# Editing an antibody against ribosomal protein eS6

The target is eS6, a protein of the small ribosomal subunit, from Euryarchaeota.

Target sequence: MTKIKLVISDKNTGRAYQIDTENVFLGLEIGKEFDGSKIGLKGYKLRVTGGSNKDGTPMRADLPGGDKKKVLFRKNGVGYKQKRKGERKRKMVCGRRVTGDTVQLNTVISQYGNIDIEEAVGKLKTE

Starting antibody Fv: VH: QITLKESGPTLVKPTQTLTLTCTFSGFSMDDADTIISWIRQPPGKALEWLALIPAFDGTLNNPSLKSRLTVTKDTSKNQVVLTMTNMDPVDTATYYCARLGRGYALAYWGQGTLVTVSS VL: DIQMTQSPSSLSTSVGDRVTITCRASQGIHNKLAWYQQKPGKAPKLLIYEASSLQSGVASRFSGSGSGTDFTFTISSLQPEDVATYFCQQTYGESWTFGQGTKLEIK

Computed backbone of the complex, before any changes:
């Protein structure tokens, strides 16, 4: 499998953790929950919130599929910050679905396991 | 040893639904890195990727066939099922299931099953 | 969809010759390319993954190179058992595609 950076945000502490792992998340979409136990986070469930591909192109929840598209921005949005009031620009984004080109997957903890998340992530890094 | 085997009907009439089962051993559908894919090859023609299903609850389907394809899994039986609706003679092919390896390459293949769509 | 174009479509050479097959992608796919060998009546066999990495158990005479849009598959010294059809495949996008194949024969 291709490597992916899994980012895990803990909304209760405001902290985030990062695991380098294989991209086994093909076909998951933004908003989907998955069982963290399969990746060594026993009892945890994670919800996909976003990600980016190898080119740095961000995933966008309102776009179907996983392919890159140029999207006209009329306002600030994911992957675009206006430099002047009223500016419009086509920017590359990718769809909400994880593909083999995805290199970062952003998640939030939706269900906590028995072991503290910092400890659980630490065990994965030492193995 | 990793093995995969396709099973199901070898003859299907036009408009019928094809159901194929991939049964595998040497690994579990519960393993986090398990991804099963379906591929077909019409006689004498190029391979065509159909779909994949990982251990997690996601799927990727060939968009040209998306409305006709469903892929499901039965983790306890180590089985993956392909369902393809509204079969047509152009769908005559050898159907393979395979397990992905490094680089999402199709590292382990079943022997394939020929499905003929004919009146 | 990302189109994969193989060249040549067929090839006839002698045992011991160097064989080169190319595959071109219609857009950049980084190194997300695999090469397969298929003999008549059999399932494909994976030879190369990630453009240049040799699959376990595959003979060292097979190699691959390239990135982006242009990829090359090489057999350094053709053997009689290498008579087969060879396919490239991209795994970059949401829809994975294969080349049309190159039929390799010995004269």
């Amino acid at each position: 499998m291709t490597k992916i950076k899994l980012v895990i945000s803990d909304k209760n502490t405001g902290r985030a953790y990062q695991i380098d792992t294989e991209n086994v998340f093909l076909g998951l979409e933004i908003g989907k929950e998955f069982d963290g136990s399969k990746i060594g986070l026993k009892g945890y469930k994670l919800r996909v919130t976003g990600g980016s591909n190898k080119d740095g192109t961000p995933m966008r929840a309102d776009l179907p599929g996983g392919d890159k598209k140029k999207v006209l921005f009329r306002k600030n949005g994911v992957g675009y910050k206006q430099k002047r009031k009223g500016e419009r620009k086509r920017k590359m984004v990718c769809g909400r679905r994880v593909t083999g080109d995805t290199v970062q997957l952003n998640t939030v903890i939706s269900q906590y396991g028995n072991i503290d998340i910092e400890e659980a992530v630490g065990k994965l890094k030492t193995e | 040893q990793i093995t995969l085997k396709e099973s199901g009907p070898t003859l299907v009439k036009p408009t019928q639904t094809l159901t194929l089962t991939c049964t595998f051993s040497g690994f579990s559908m519960d393993d986090a890195d398990t991804i099963i894919s379906w591929i077909r090859q019409p006689p004498g023609k190029a391979l065509e990727w159909l779909a994949l299903i990982p251990a997690f609850d996601g799927t990727l389907n060939n968009p040209s066939l998306k409305s006709r394809l469903t892929v499901t899994k039965d983790t306890s039986k180590n089985q993956v099922v392909l369902t393809m609706t509204n079969m047509d003679p152009v769908d005559t092919a050898t159907y393979y299931c395979a397990r992905l390896g490094r680089g999402y390459a199709l590292a382990y293949w079943g022997q394939g099953t020929l499905v003929t769509v004919s009146s | 969809d990302i189109q994969m174009t193989q060249s040549p479509s067929s090839l006839s050479t002698s045992v011991g010759d160097r064989v080169t097959i190319t595959c071109r992608a219609s857009q950049g796919i980084h190194n997300k390319l695999a090469w397969y060998q298929q003999k008549p009546g059999k399932a494909p066999k994976l030879l190369i993954y990630e453009a240049s990495s040799l699959q376990s158990g595959v003979a060292s005479r097979f190699s691959g190179s390239g990135s982006g849009t242009d990829f090359t598959f090489t057999i350094s010294s053709l053997q009689p058992e290498d008579v087969a059809t060879y396919f490239c495949q991209q795994t970059y996008g949401e829809s994975w595609t294969f080349g049309q194949g190159t039929k390799l024969e010995i004269k």

The site on the target combines a hydrophobic patch (Val24, Phe25, Leu26, Phe34, Ile39) with the N-terminus and charged residues such as Lys38, Arg97 and Asp101. Numbering runs sequentially along each chain, not by an antibody scheme. All structures here, and all gains, losses and neutral effects, are computed estimates rather than measurements.

## 1. Heavy-chain Thr59Asn

What does Thr59Asn do in CDR-H2, where threonine only grazes target Leu26, Gly27 and Arg97?

Predicted binding is about the same, so the starting design remains the baseline. Asparagine finds no lasting contact, suggesting a peripheral position.

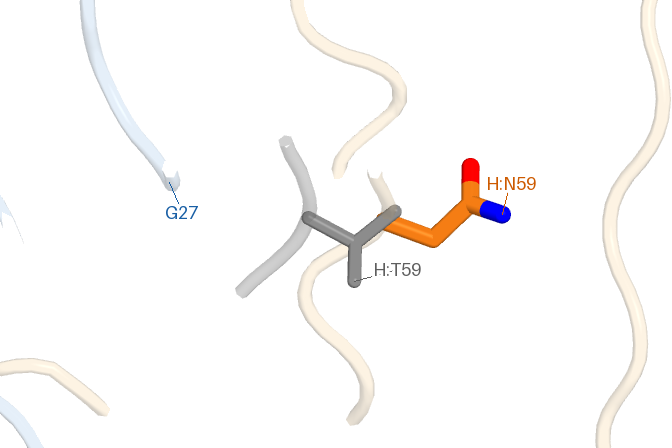
Heavy-chain Thr59Asn near target Gly27, with the old side chain gray, the new one orange and the target blue. Each close-up shows one of several predicted models, with close polar atoms joined by dashes; the text goes by what most predictions agree on, which may be fewer bonds.

## 2. Heavy-chain Asp57Glu

Heavy-chain Asp57 brushes target Leu28 and Lys32. What follows when Asp57Glu lengthens it?

The calculation shows no real preference, and aspartate stays. Glutamate merely skims target Glu33, so the extra reach appears to find no useful partner.

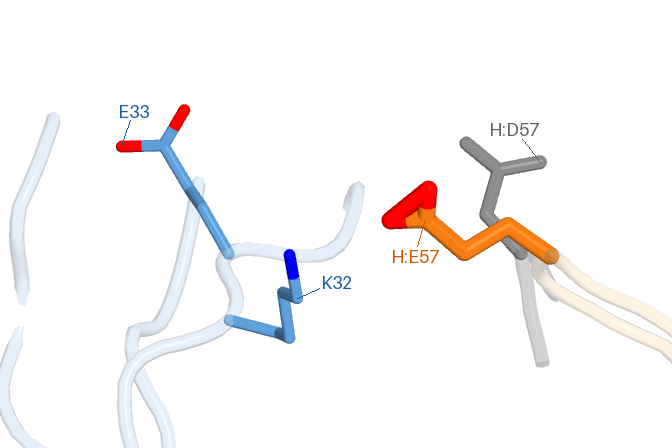
Heavy-chain Asp57Glu with target Lys32 and Glu33.

## 3. Heavy-chain Phe56Leu

Heavy-chain Phe56 rests against target Val24, Phe25, Phe34, Lys38 and Ile39. How does Phe56Leu compare?

Expected affinity holds steady, and the baseline stands. Leucine keeps these contacts except Ile39, so an aliphatic side chain can apparently cover the patch adequately.

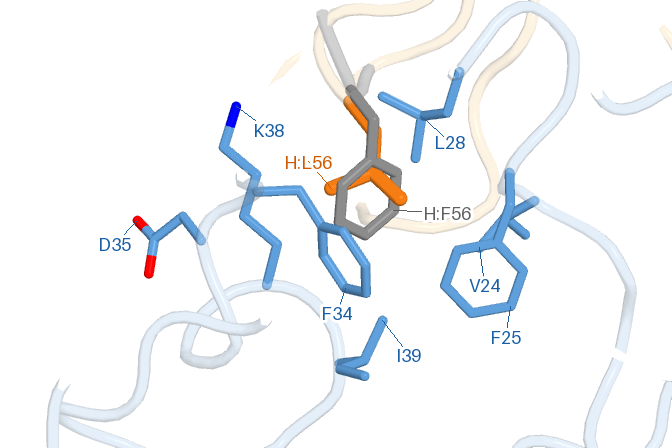
Heavy-chain Phe56Leu with target Val24, Phe25, Phe34, Lys38 and Ile39.

## 4. Heavy-chain Ala55Trp

Heavy-chain Ala55 hardly reaches target Lys38. What is the effect of Ala55Trp?

The design is predicted to bind far more weakly and is dropped. No reliable bound arrangement emerges, so contacts cannot explain the loss, though the indole may be too bulky here.

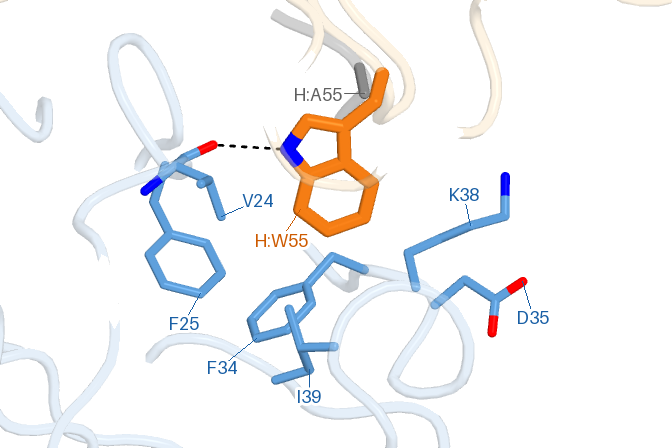
Heavy-chain Ala55Trp with target Phe34, Asp35, Lys38 and Ile39.

## 5. Heavy-chain Ile35Leu

In CDR-H1, Ile35 lies against target Met1. Does moving its branch point with Ile35Leu matter?

Predicted affinity hardly shifts, and isoleucine is retained. Leucine also meets target Met1, probably supplying a similar hydrophobic surface.

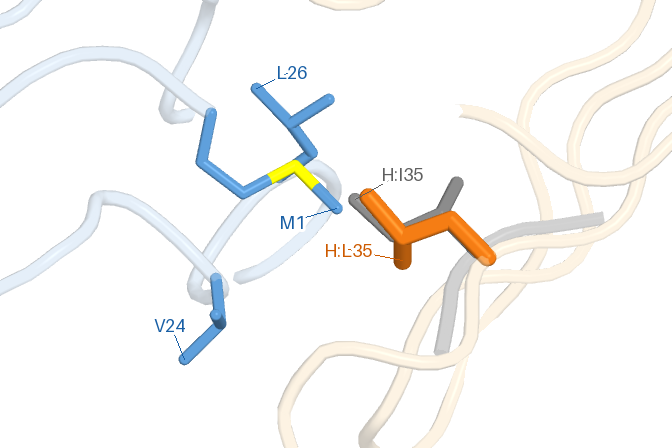
Heavy-chain Ile35Leu with target Met1, Val24 and Leu26.

## 6. Heavy-chain Phe56Ser

What happens when Phe56Ser replaces the ring lying on target Val24, Phe25, Phe34, Lys38 and Ile39?

The edit is strongly disfavored by the calculation, and phenylalanine stays. The complex cannot be modelled with confidence. A small polar side chain would presumably leave the hydrophobic patch uncovered.

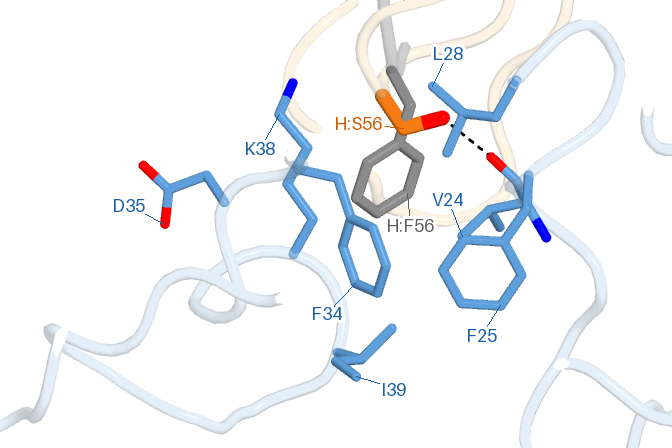
Heavy-chain Phe56Ser with target Val24, Phe25, Phe34, Lys38 and Ile39.

## 7. Heavy-chain Ala32Phe

Ala32 in CDR-H1 contacts target Lys38. How does Ala32Phe fare?

It is expected to enhance affinity, and this design becomes the baseline. The ring touches target Val24 as well as Lys38, while heavy-chain Pro54 settles against target Leu26. Broader nonpolar contact may account for the gain in this background.

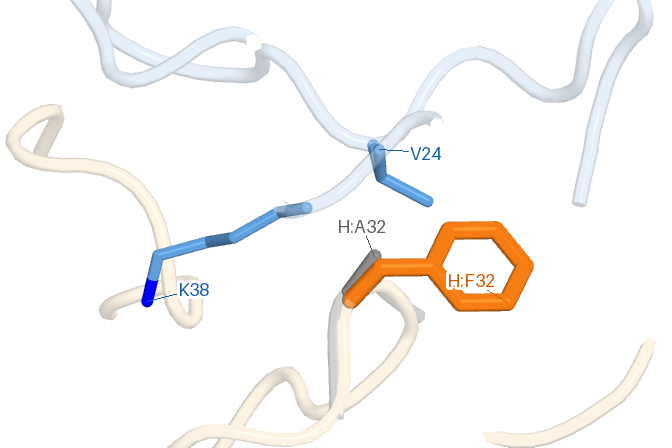
Heavy-chain Ala32Phe with target Val24 and Lys38.

## 8. Heavy-chain Phe56Tyr

Heavy-chain Phe56 now contacts target Val24, Phe25, Phe34 and Lys38. What comes of adding a hydroxyl through Phe56Tyr?

Much weaker binding is predicted, so the edit is discarded. There is no dependable structure to interpret, but the hydroxyl may crowd the patch or be buried without a hydrogen-bond partner.

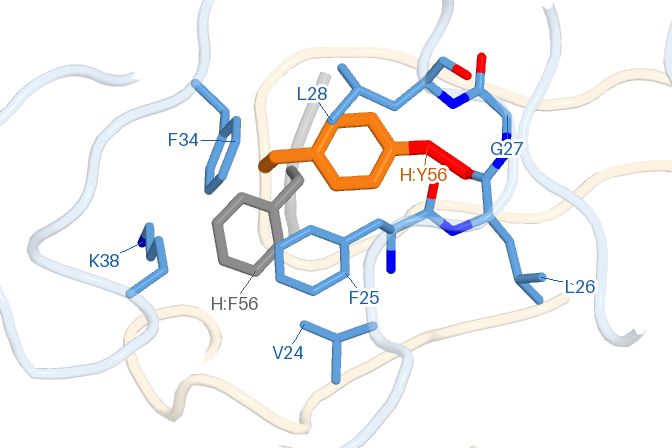
Heavy-chain Phe56Tyr with target Val24, Phe25, Phe34 and Lys38.

## 9. Heavy-chain Gly58Ser

Gly58 in CDR-H2 lightly touches target Leu26, Gly27 and Leu28. What does Gly58Ser change?

The computed result is about level, and glycine remains. Serine hydrogen-bonds to the backbone of target Leu26 and contacts Gly27 and Leu28. Heavy-chain Pro54 loses its contact with target Leu26, however, which may offset these additions.

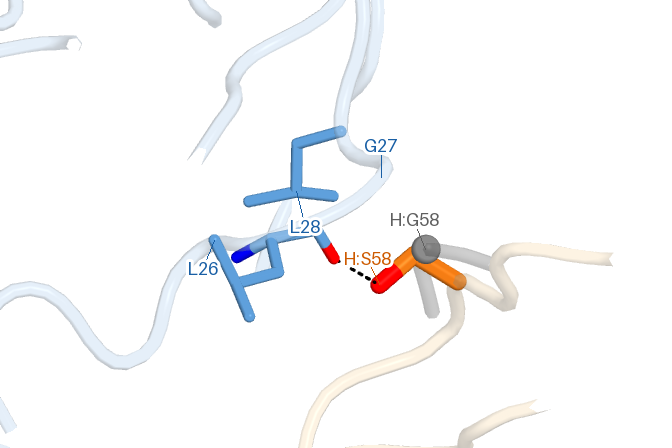
Heavy-chain Gly58Ser with target Leu26, Gly27 and Leu28.

## 10. Heavy-chain Ile35Tyr

How does Ile35Tyr behave where isoleucine sits against target Met1?

It is expected to reduce affinity sharply and is not kept. No convincing bound structure results. Since leucine is tolerated, the likely difficulty is tyrosine's size or polarity.

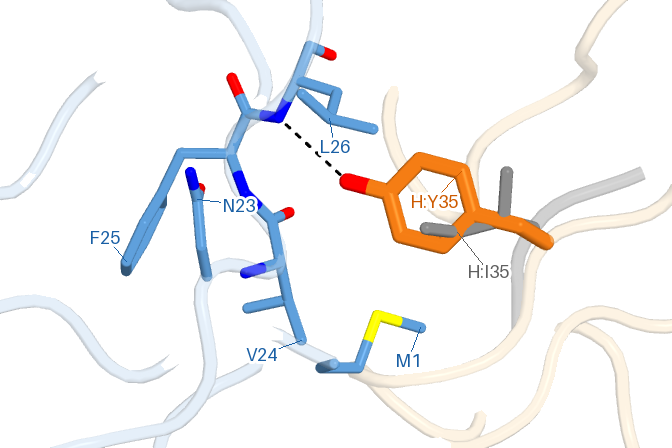
Heavy-chain Ile35Tyr with target Met1, Asn23, Val24 and Leu26.

## 11. Heavy-chain Asp57Ile

Heavy-chain Asp57 just reaches target Leu28 in this baseline. What if Asp57Ile makes it hydrophobic?

The design is predicted to bind more weakly, so aspartate stays. Isoleucine lies against target Gly27 and Leu28, but among other shifts, heavy-chain Leu52 leaves target Leu26 and heavy-chain Asp30 loses its salt bridge to target Lys38. That bridge also disappears in neutral designs, so disturbed loop packing is the likelier cause.

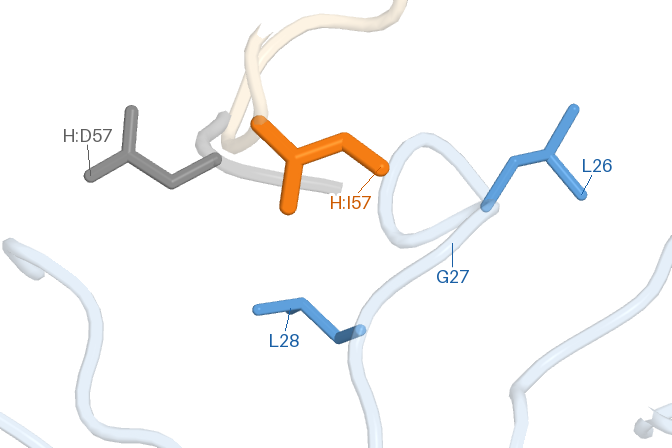
Heavy-chain Asp57Ile with target Leu26, Gly27 and Leu28.

## 12. Light-chain Tyr92Leu

Tyr92 in CDR-L3 leans on target Asp101. What does Tyr92Leu do?

The edit is favored by the calculation and joins the baseline. Leucine touches the same residue, so the contacts do not explain the gain. A smaller side chain may simply fit more easily.

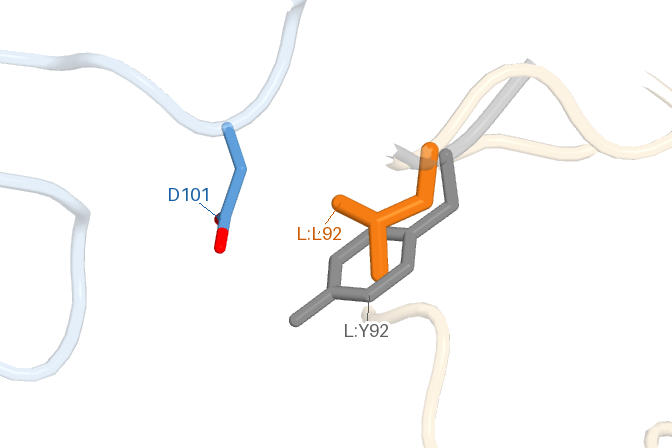
Light-chain Tyr92Leu with target Asp101.

## 13. Heavy-chain Pro54Thr

Pro54 in CDR-H2 sits against target Leu26. How does Pro54Thr compare?

This design is predicted to bind more tightly and becomes the baseline. Threonine keeps the contact, heavy-chain Ala55 gains a backbone hydrogen bond to target Lys38, and heavy-chain Phe56 regains target Ile39. Releasing proline's constraint may let the loop seat better, even though heavy-chain Lys73 now approaches the like-charged target Lys38.

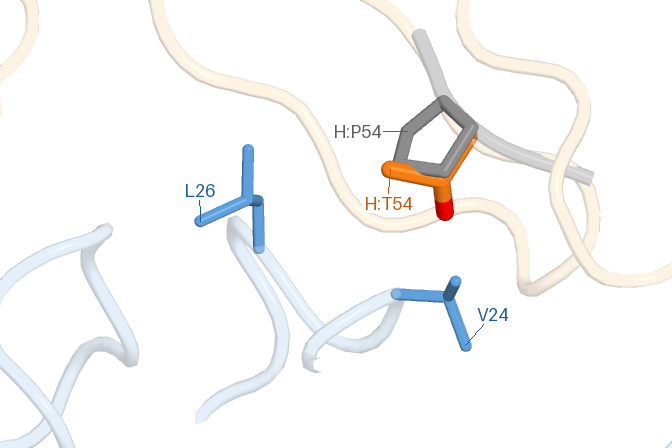
Heavy-chain Pro54Thr with target Val24 and Leu26.

## 14. Heavy-chain Phe32Ala

Heavy-chain Phe32 touches target Val24 and Lys38. What happens when Phe32Ala restores the original residue?

Predicted binding is essentially unchanged, and the baseline keeps phenylalanine. Alanine contacts only target Lys38. The ring's earlier benefit seems to depend on context, perhaps fading once the neighboring loop has changed.

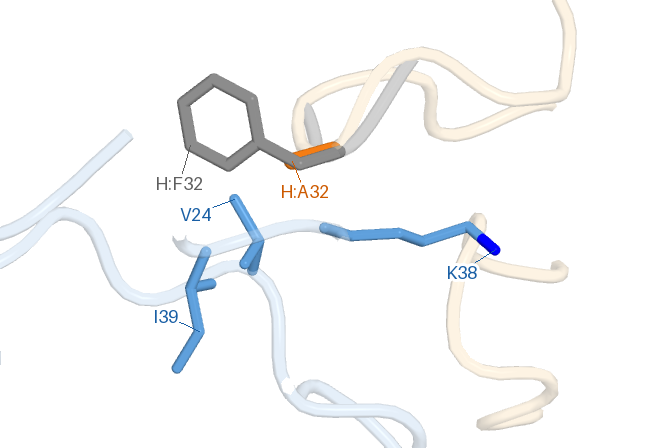
Heavy-chain Phe32Ala with target Val24, Lys38 and Ile39.

## 15. Heavy-chain Phe56Asn

What results when Phe56Asn puts an amide where the ring meets target Val24, Phe25, Phe34, Lys38 and Ile39?

The calculation disfavors it, and the baseline stands. Asparagine hydrogen-bonds to the backbone of target Val24 but gives up the packing, which that bond apparently cannot replace.

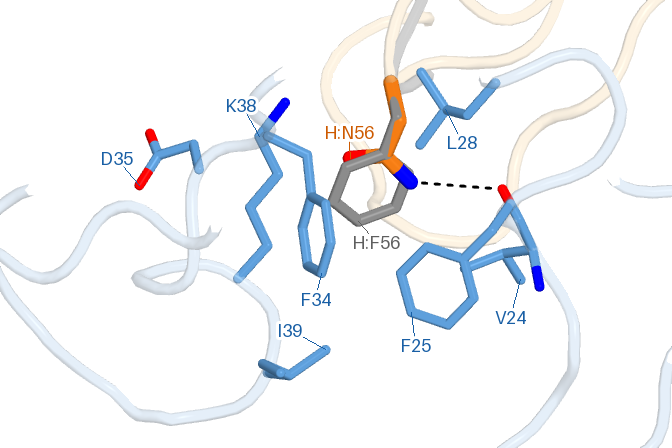
Heavy-chain Phe56Asn with target Val24, Phe25, Phe34, Lys38 and Ile39.

## 16. Light-chain Thr91Val

Thr91 in CDR-L3 grazes target Gly100. Does swapping its hydroxyl for a methyl through Thr91Val matter?

No appreciable change in affinity is expected, and threonine stays. Valine makes no consistent contact, suggesting that this side chain contributes little to the interface.

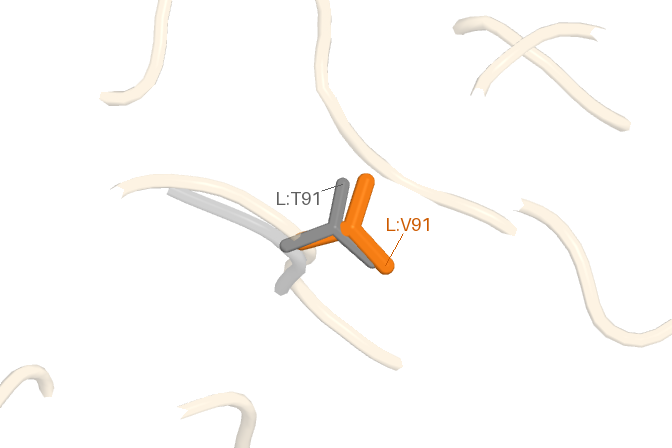
Light-chain Thr91Val, with no target residue close enough to be drawn.

## The resulting design

The best design comes from design 13 and carries heavy-chain Ala32Phe/Pro54Thr and light-chain Tyr92Leu. It is predicted to bind far more tightly than the start, with a confidently modelled interface.

Final sequence: VH: QITLKESGPTLVKPTQTLTLTCTFSGFSMDDFDTIISWIRQPPGKALEWLALITAFDGTLNNPSLKSRLTVTKDTSKNQVVLTMTNMDPVDTATYYCARLGRGYALAYWGQGTLVTVSS VL: DIQMTQSPSSLSTSVGDRVTITCRASQGIHNKLAWYQQKPGKAPKLLIYEASSLQSGVASRFSGSGSGTDFTFTISSLQPEDVATYFCQQTLGESWTFGQGTKLEIK

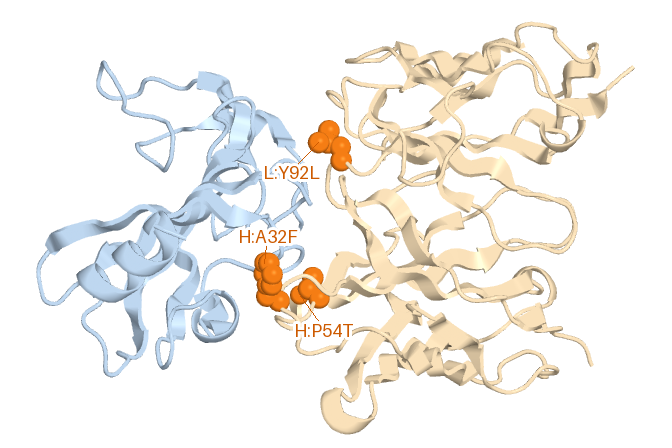
The whole final complex, with the target pale blue, the binder pale orange and the side chains that differ from the start as orange spheres.

## What does this target want from a binder?

The predictions favor a nonpolar side chain, phenylalanine or leucine, at heavy-chain 56 over target Val24, Phe25 and Phe34, and isoleucine or leucine at heavy-chain 35 against target Met1. They prefer threonine to proline at heavy-chain 54 and leucine to tyrosine at light-chain 92. Phenylalanine at heavy-chain 32 helps in one background but is dispensable in the final one.

The modelled interface also includes heavy-chain Tyr104 hydrogen-bonding to target Asn23, light-chain Trp96 against target Leu26, and a salt bridge from light-chain Glu94 to target Arg97, although no edit tests these.

On the heavy chain, the predictions argue against serine, asparagine or tyrosine at 56, tryptophan at 55, tyrosine at 35 and isoleucine at 57. Conservative edits at the rim make little computed difference, and added contacts alone do not ensure a predicted gain.